Worked Problems in Binder Design: A Minibinder Against a Putative Tail Fiber Protein

The target is a putative tail fiber protein from Actinomycetes.

Target sequence: MTTITQNVGRGDILLHRGVSERVGVQWTQDAGDGQGYRPVDMDGWTGVFRMSGPLGDVWFETDDVSLDSRGVAAVMLAPGTFDGDEWAGRTDGEWRLTARNPLSGGVELLGWGHYHLEL

Starting binder sequence: SYYNRHTVFEISEDDDYIEISIYAEDDPDEDLVESFIDKYRNDPNYDVDVYYEDDGYVTLLARKR

Here is the predicted structure of the unmutated complex.
Amino acid sequence: MTTITQNVGRGDILLHRGVSERVGVQWTQDAGDGQGYRPVDMDGWTGVFRMSGPLGDVWFETDDVSLDSRGVAAVMLAPGTFDGDEWAGRTDGEWRLTARNPLSGGVELLGWGHYHLEL
Amino acid sequence: SYYNRHTVFEISEDDDYIEISIYAEDDPDEDLVESFIDKYRNDPNYDVDVYYEDDGYVTLLARKR
Repeated sequence: MTTITQNVGRGDILLHRGVSERVGVQWTQDAGDGQGYRPVDMDGWTGVFRMSGPLGDVWFETDDVSLDSRGVAAVMLAPGTFDGDEWAGRTDGEWRLTARNPLSGGVELLGWGHYHLEL
Repeated sequence: SYYNRHTVFEISEDDDYIEISIYAEDDPDEDLVESFIDKYRNDPNYDVDVYYEDDGYVTLLARKR
């Protein structure tokens, strides 16, 4: 019997055209040692942010992801990110943020959800 | 032996405002929320409003004075 205990961040986000958008995930852990949740130090890790369309095709992907010692991974989407003509009809899909540990090579899914991009 | 928490956030910013949305599966991370709030609450150029939703959703809106 497989118990699926996936603690990944889920967030359905509203994105706006013509403004700066930052999307991120803070990853914290509780080691059961009485000290509560503490950030996972992701300094030196690498990340990928991806936006797909409703059918799963990739519409946007970047590895320009900041990751730090506070357990925060984030992407900055410049105001012009969605200015291309291909984005005129692209309003909904799924986003994902993954991070790669440079020591282990392991890739963690930090967060995912739906996005709606306002016209 | 580890219990994981992932807190999703999204920040929208233009010349006049900053809107921060924080999404938690269970309880929102109060320390993350406080860190964003304190950044702008202590800035005299901003009026800050914070909204707590029943589904673990927190929205901060900082409007330039």

Every structure and every outcome below is computed by a prediction model; nothing here has been measured in a binding assay.

Round 1. The starting design is the baseline. N4 lies on the binder's first strand and E25 in a loop. What happens if both are changed together, N4Q and E25N?

Result: the pair is predicted to be tolerated, with no real change, so the baseline stays. N4 packs against the target's N7 and hydrogen-bonds to its W27 and Q29. Q4 keeps both hydrogen bonds and packs on Q29 instead of N7. E25 has only glancing contact with V8, while N25 hydrogen-bonds to the backbone of R10. Plausibly, one polar amide simply does the work of another at position 4.

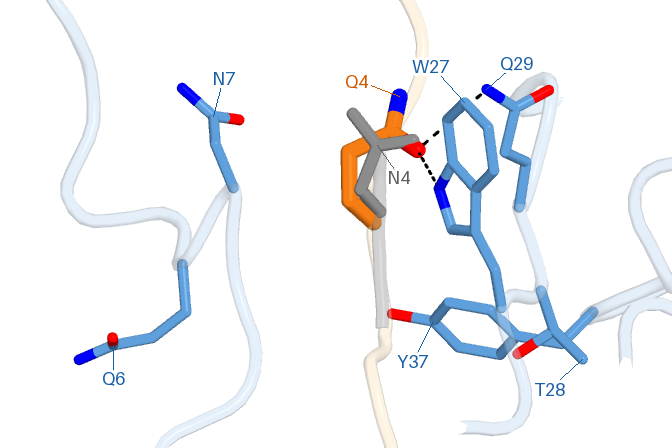
N4Q, with the old side chain in gray, the new one in orange and target residues including N7, W27 and Q29 in blue. Throughout, dashed lines are the polar contacts of just the one model drawn; the text follows the consensus of the predictions, so the two can differ.

Round 2. R5 and I11 are both on strand 1, and E25 is in the loop. How does the baseline respond to R5L, I11D and E25L made at once?

Result: this triple substitution is predicted to be strongly damaging, and the baseline is kept. In the baseline, R5 pairs backbone to backbone with the target's T28 and packs on Y37, while I11 pairs with R22 and packs on it. For the new residues the model settles on no reliable placement, so their contacts cannot explain the loss, nor can it be pinned on one of the three.

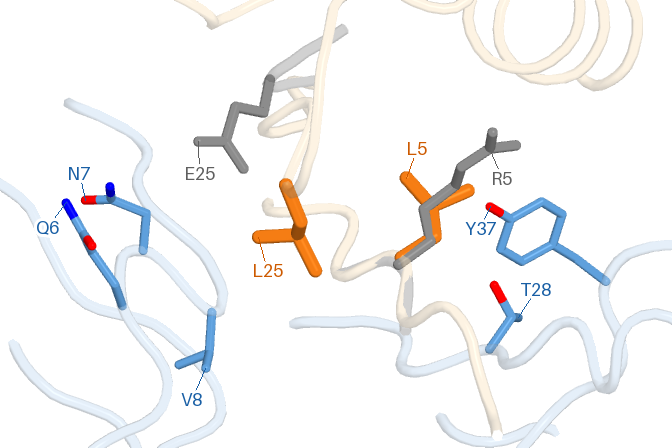
R5L and E25L, with target residues including V8, T28 and Y37.

Round 3. Can the side chain at position 4 be shortened, with N4S as the only substitution?

Result: by the model, S4 is about as likely to bind as N4, and the baseline does not move. Serine gives up the packing on the target's N7 but still hydrogen-bonds to W27 and Q29, and the binder's H6 gains a hydrogen bond to W27. The likely reason is that a small polar group is enough to keep those bonds.

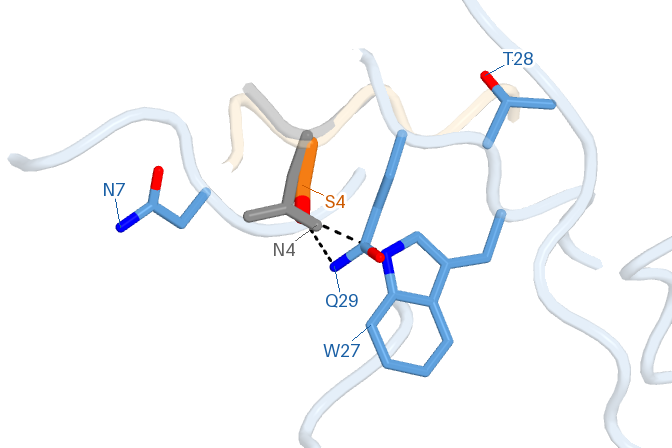
N4S, with the target's N7, W27, T28 and Q29.

Round 4. Y2 sits in the loop just before strand 1. Does it matter if this tyrosine becomes histidine, Y2H?

Result: hardly at all; the substitution is predicted to be tolerated, and the baseline remains the starting design. Y2 packs on the target's Q29 and A31, whereas H2 packs on A31 alone. Histidine is also an aromatic ring, which may be why the smaller contact costs so little.

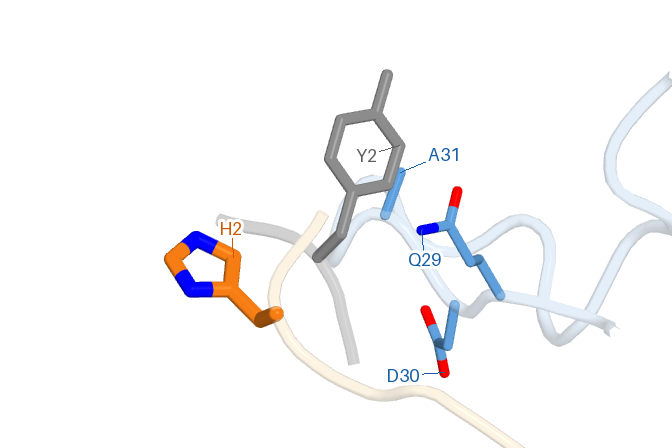
Y2H, with the target's Q29, D30 and A31.

Round 5. At the start of strand 1, Y3 pairs with the target through its backbone. What does Y3M do to the baseline?

Result: it is predicted to be advantageous, a plain gain, and the design carrying M3 becomes the new baseline. The backbone pairing with the target's D30 is untouched. M3 adds packing on Q6, while the binder's Y23 loses its packing on I13. The added contact from methionine's nonpolar side chain may account for the gain.

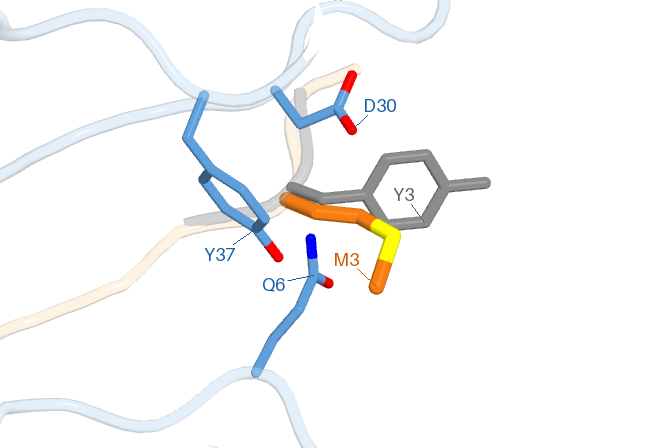
Y3M, with the target's Q6, D30 and Y37.

Round 6. With M3 in place, what if the loop residue E25 turns hydrophobic, E25V?

Result: the modelled interaction gets weaker, and the baseline keeps E25. The glutamate only brushes the target's T5 and R10, while V25 packs on R10. More contact does not help here, perhaps because a nonpolar side chain has replaced an acidic one beside a positively charged arginine.

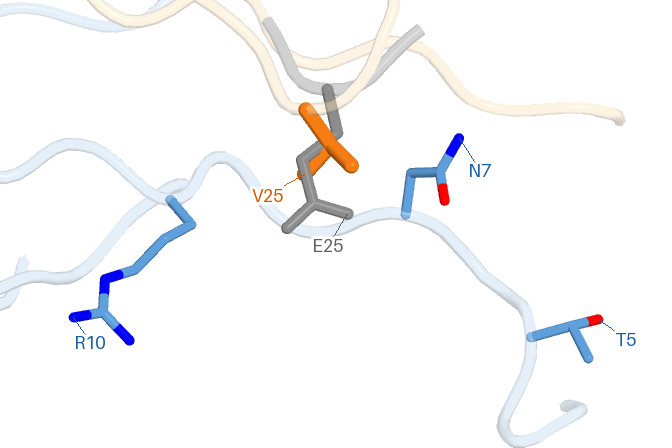
E25V, with the target's T5, N7 and R10.

Round 7. I11 and E13 are neighbors on the same face of strand 1. Can both shrink, I11V with E13S?

Result: no, the model predicts a large loss, and neither is carried forward. Both positions keep their backbone pairing, 11 with the target's R22 and 13 with S20, and H6 gains a hydrogen bond to W27. What disappears is I11's packing on R22, which the smaller valine does not replace. That may contribute, but it seems too little to explain so large a drop.

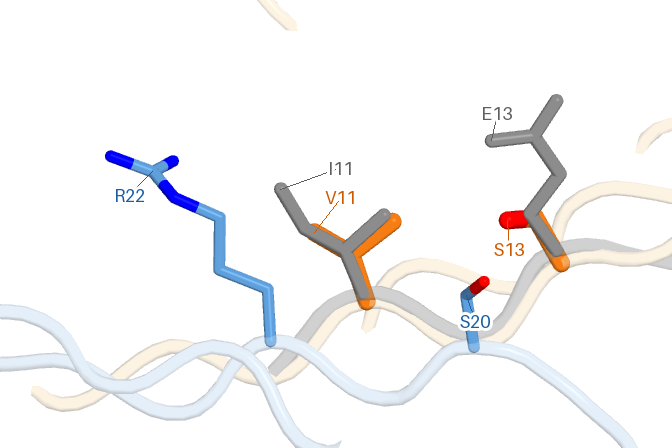
I11V and E13S, with the target's S20 and R22.

Round 8. Is a polar side chain acceptable at position 3 if a loop residue is changed as well, M3N with D26I?

Result: the combination is far less likely to bind, by the model, so the baseline retains M3 and D26. N3 still pairs with the target's D30 but exchanges packing on Q6 for packing on Y37. D26 has no steady contact with the target, and I26 barely meets Y37. These contacts do not explain the size of the loss, and the two substitutions cannot be separated.

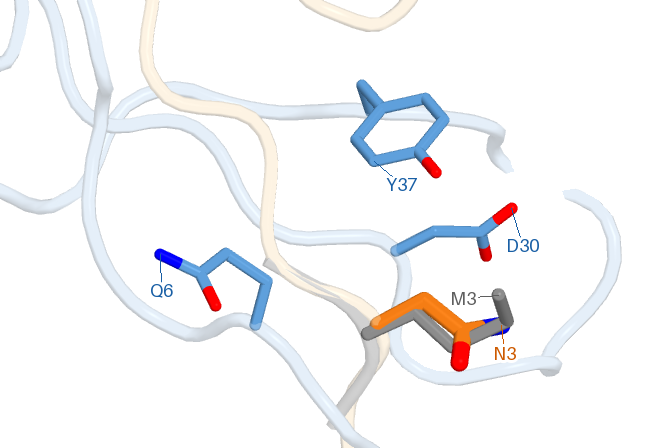
M3N, with the target's Q6, D30 and Y37.

Round 9. E10 and I11 are on strand 1, and Y23 is on strand 2. What follows from E10R, I11A and Y23T together?

Result: a large predicted loss; the baseline is unchanged. E10 packs on the target's I13 but has a like charge near E21. R10 turns that into a salt bridge, hydrogen-bonds to the backbone of L14 and packs on L15. Meanwhile A11 loses the packing on R22, and T23 all but loses Y23's packing on the target's R10 and G11. Perhaps the missing bulk outweighs the new charge pair, though the trio hides each share.

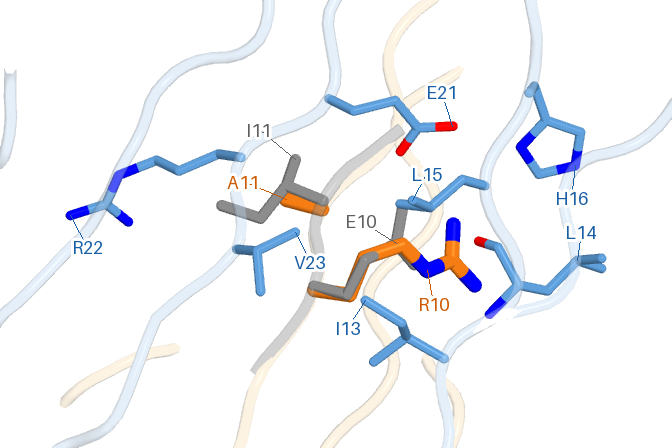
E10R and I11A, with target residues including L14, E21 and R22.

Round 10. Can three side chains be traded for close relatives, with R5K and F9V on strand 1 and Y23F on strand 2?

Result: the model again predicts severe damage, and the baseline stands. K5 repeats R5's contacts with T28 and Y37, and F23 packs on G11, D12 and I13. V9 keeps its backbone pairing with G24 but loses F9's packing on R22, G24, V25 and V72. The binder's L32 also loses its contact with Q26. The loss of a large aromatic side chain at position 9 is a reasonable suspect, not a proven one.

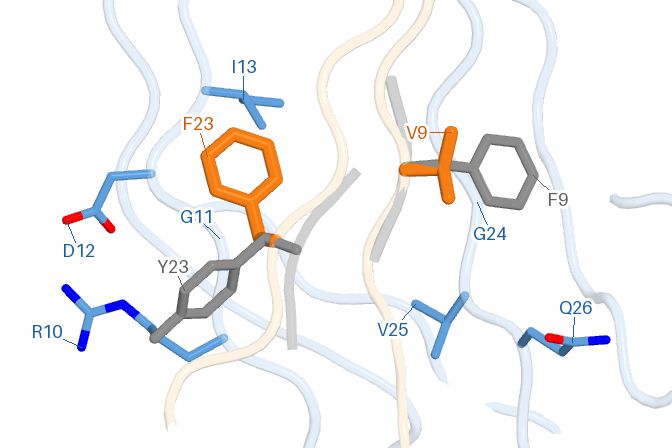
F9V and Y23F, with target residues including G11, I13, G24 and V25.

Round 11. What if position 4 becomes large and aromatic while position 8, also on strand 1, becomes more polar: N4W with V8T?

Result: the pair is predicted to be damaging, so N4 and V8 stay in the baseline. W4 packs on the target's W27 and Q29 but makes neither of N4's hydrogen bonds to them. T8 holds on to G11 and W95 and loses G9. Nearby, H6 shifts its hydrogen bond from the backbone of N7 to that of L110, and F9 no longer packs on R22. Lost hydrogen bonding at position 4 may be part of the cause.

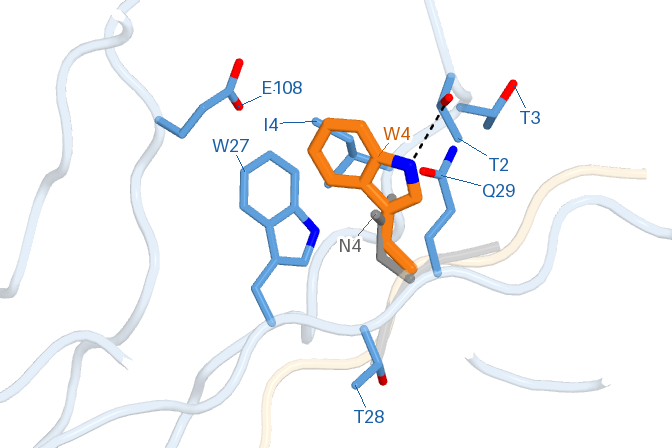
N4W, with target residues including W27, T28 and Q29.

Round 12. Does changing the charge at two adjacent strand 1 positions, E10Q and I11E, alter the outcome?

Result: yes, the pair is predicted to be advantageous, a plain gain, and both enter the new baseline. Q10 hydrogen-bonds to the target's E21 and to the backbone of L14, where E10 had set a like charge near E21. E11 keeps the backbone pairing with R22 and adds a salt bridge to it. S12 loses its bond to H16, and D14 its packing on V19. Better-matched charges probably help, though the two shares are not isolated.

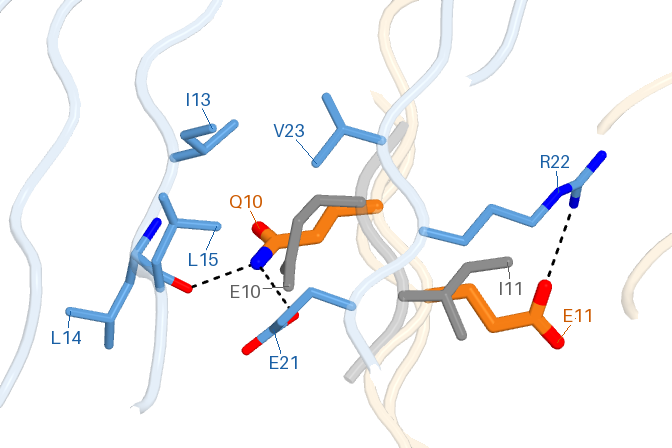
E10Q and I11E, with target residues including L14, E21 and R22.

Round 13. Is there room for slightly larger side chains on strand 1, V8L and F9Y, along with the loop substitution E25K?

Result: the modelled interaction becomes much weaker, and the baseline is unaltered. L8 swaps packing on the target's G9 for I13, while keeping G11 and W95. Y9 keeps most of F9's contacts but loses V25. Position 25 makes no steady contact before or after. Tyrosine's added polarity at a nonpolar contact may hurt, but the contacts alone do not account for the scale of the loss.

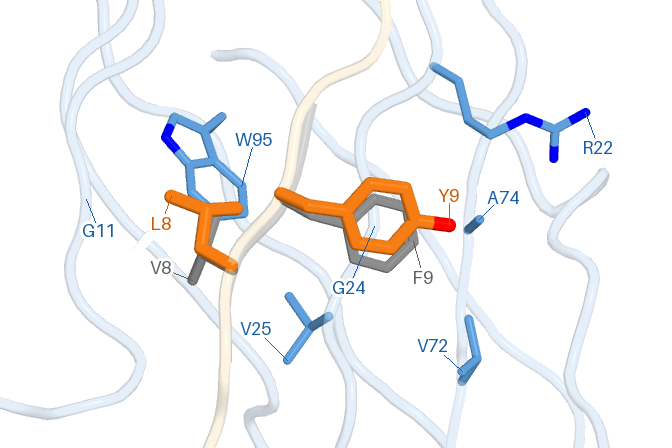
F9Y and V8L, with target residues including G11, V25, V72 and W95.

Round 14. S12 is on strand 1, D29 in a loop and Y57 on strand 4. What do S12R, D29S and Y57H do together?

Result: a plain predicted gain, and all three join the baseline. S12 hydrogen-bonds to the target's E21; R12 instead bonds to H16 and packs on H16, V19 and E21. S29 replaces packing on Q26 with a hydrogen bond, and the binder's D31 now bonds to Q26 and forms a salt bridge with R70. H57 makes no steady contact. A long, positive side chain beside E21 is a sensible explanation, but the credit stays shared.

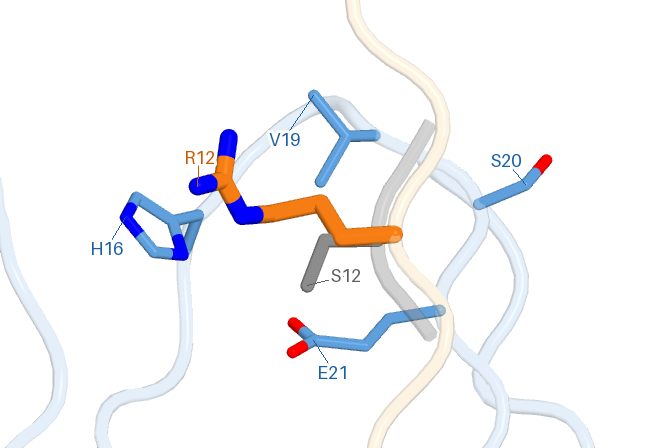
S12R, with the target's H16, V19, S20 and E21.

Round 15. Now that the surroundings differ, does it matter if position 3 returns to tyrosine, M3Y?

Result: no meaningful change is predicted, and the baseline keeps M3. Y3 pairs with the target's D30 just as M3 does and adds packing on Y37. Either large side chain seems to serve here, so methionine's earlier advantage may depend on the rest of the design.

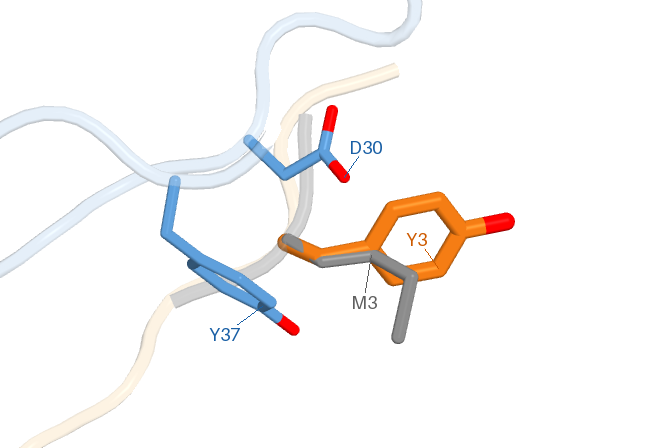
M3Y, with the target's D30 and Y37.

Round 16. Can the baseline absorb N4P and T7A on strand 1 together with S29V in the loop?

Result: it is predicted to be badly damaged, and none of the three is kept. P4 only grazes its neighbors, without N4's hydrogen bonds to the target's W27 and Q29. A7 still pairs with Q26 through its backbone, but V29 loses S29's hydrogen bond to that residue. Losing polar contacts at positions 4 and 29 fits the result, without showing which substitution matters most.

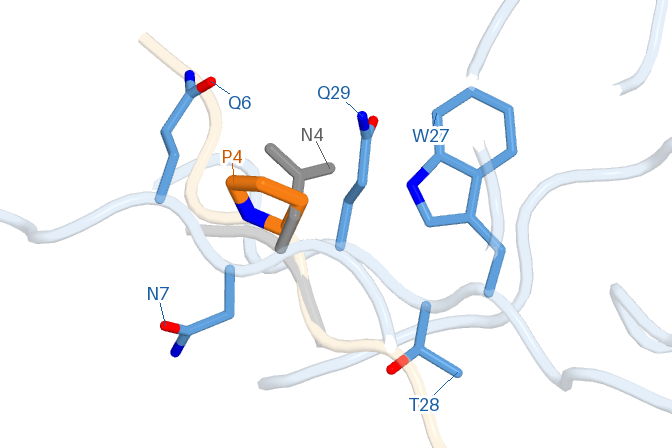
N4P, with target residues including N7, W27 and Q29.

The best design is therefore the baseline from Round 14, with Y3M, E10Q, I11E, S12R, D29S and Y57H. It is predicted to be far better than the start.

Final binder sequence: SYMNRHTVFQEREDDDYIEISIYAEDDPSEDLVESFIDKYRNDPNYDVDVYYEDDGHVTLLARKR

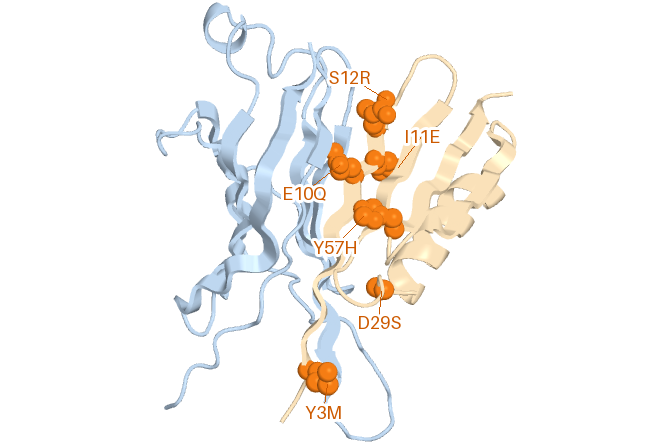
The whole final complex, target pale blue and binder pale orange, with the side chains that differ from the start as orange spheres.

What does this target want from a binder? The predictions favor a first strand whose backbone pairs with the target at positions 3, 5, 7, 9, 11 and 13, carrying side chains matched to their neighbors. Position 4 suits a small or medium polar residue that reaches W27 and Q29: N and S do equally well, and Q is tolerated alongside E25N, while W and P appear only in losing combinations. Position 3 accepts M or Y.

At position 9, F packs across R22, G24, V25 and V72, and both sets containing a replacement fare far worse. V8 and R5 are also best left alone, with the same caution that their replacements were never tested singly. Near the target's charges, the favored set is Q10 and R12 by E21, E11 by R22, and D31 by R70. Charge matching is no guarantee, since R10 and D11 each occur in sets that fail. S29 offers a useful hydrogen bond to Q26.

The clearest thing to avoid is a hydrophobic residue at position 25, where valine alone is predicted to be damaging. Beyond that, the predictions warn against trading away the polar contacts at position 4 or the aromatic bulk at position 9, even when the backbone pairing survives.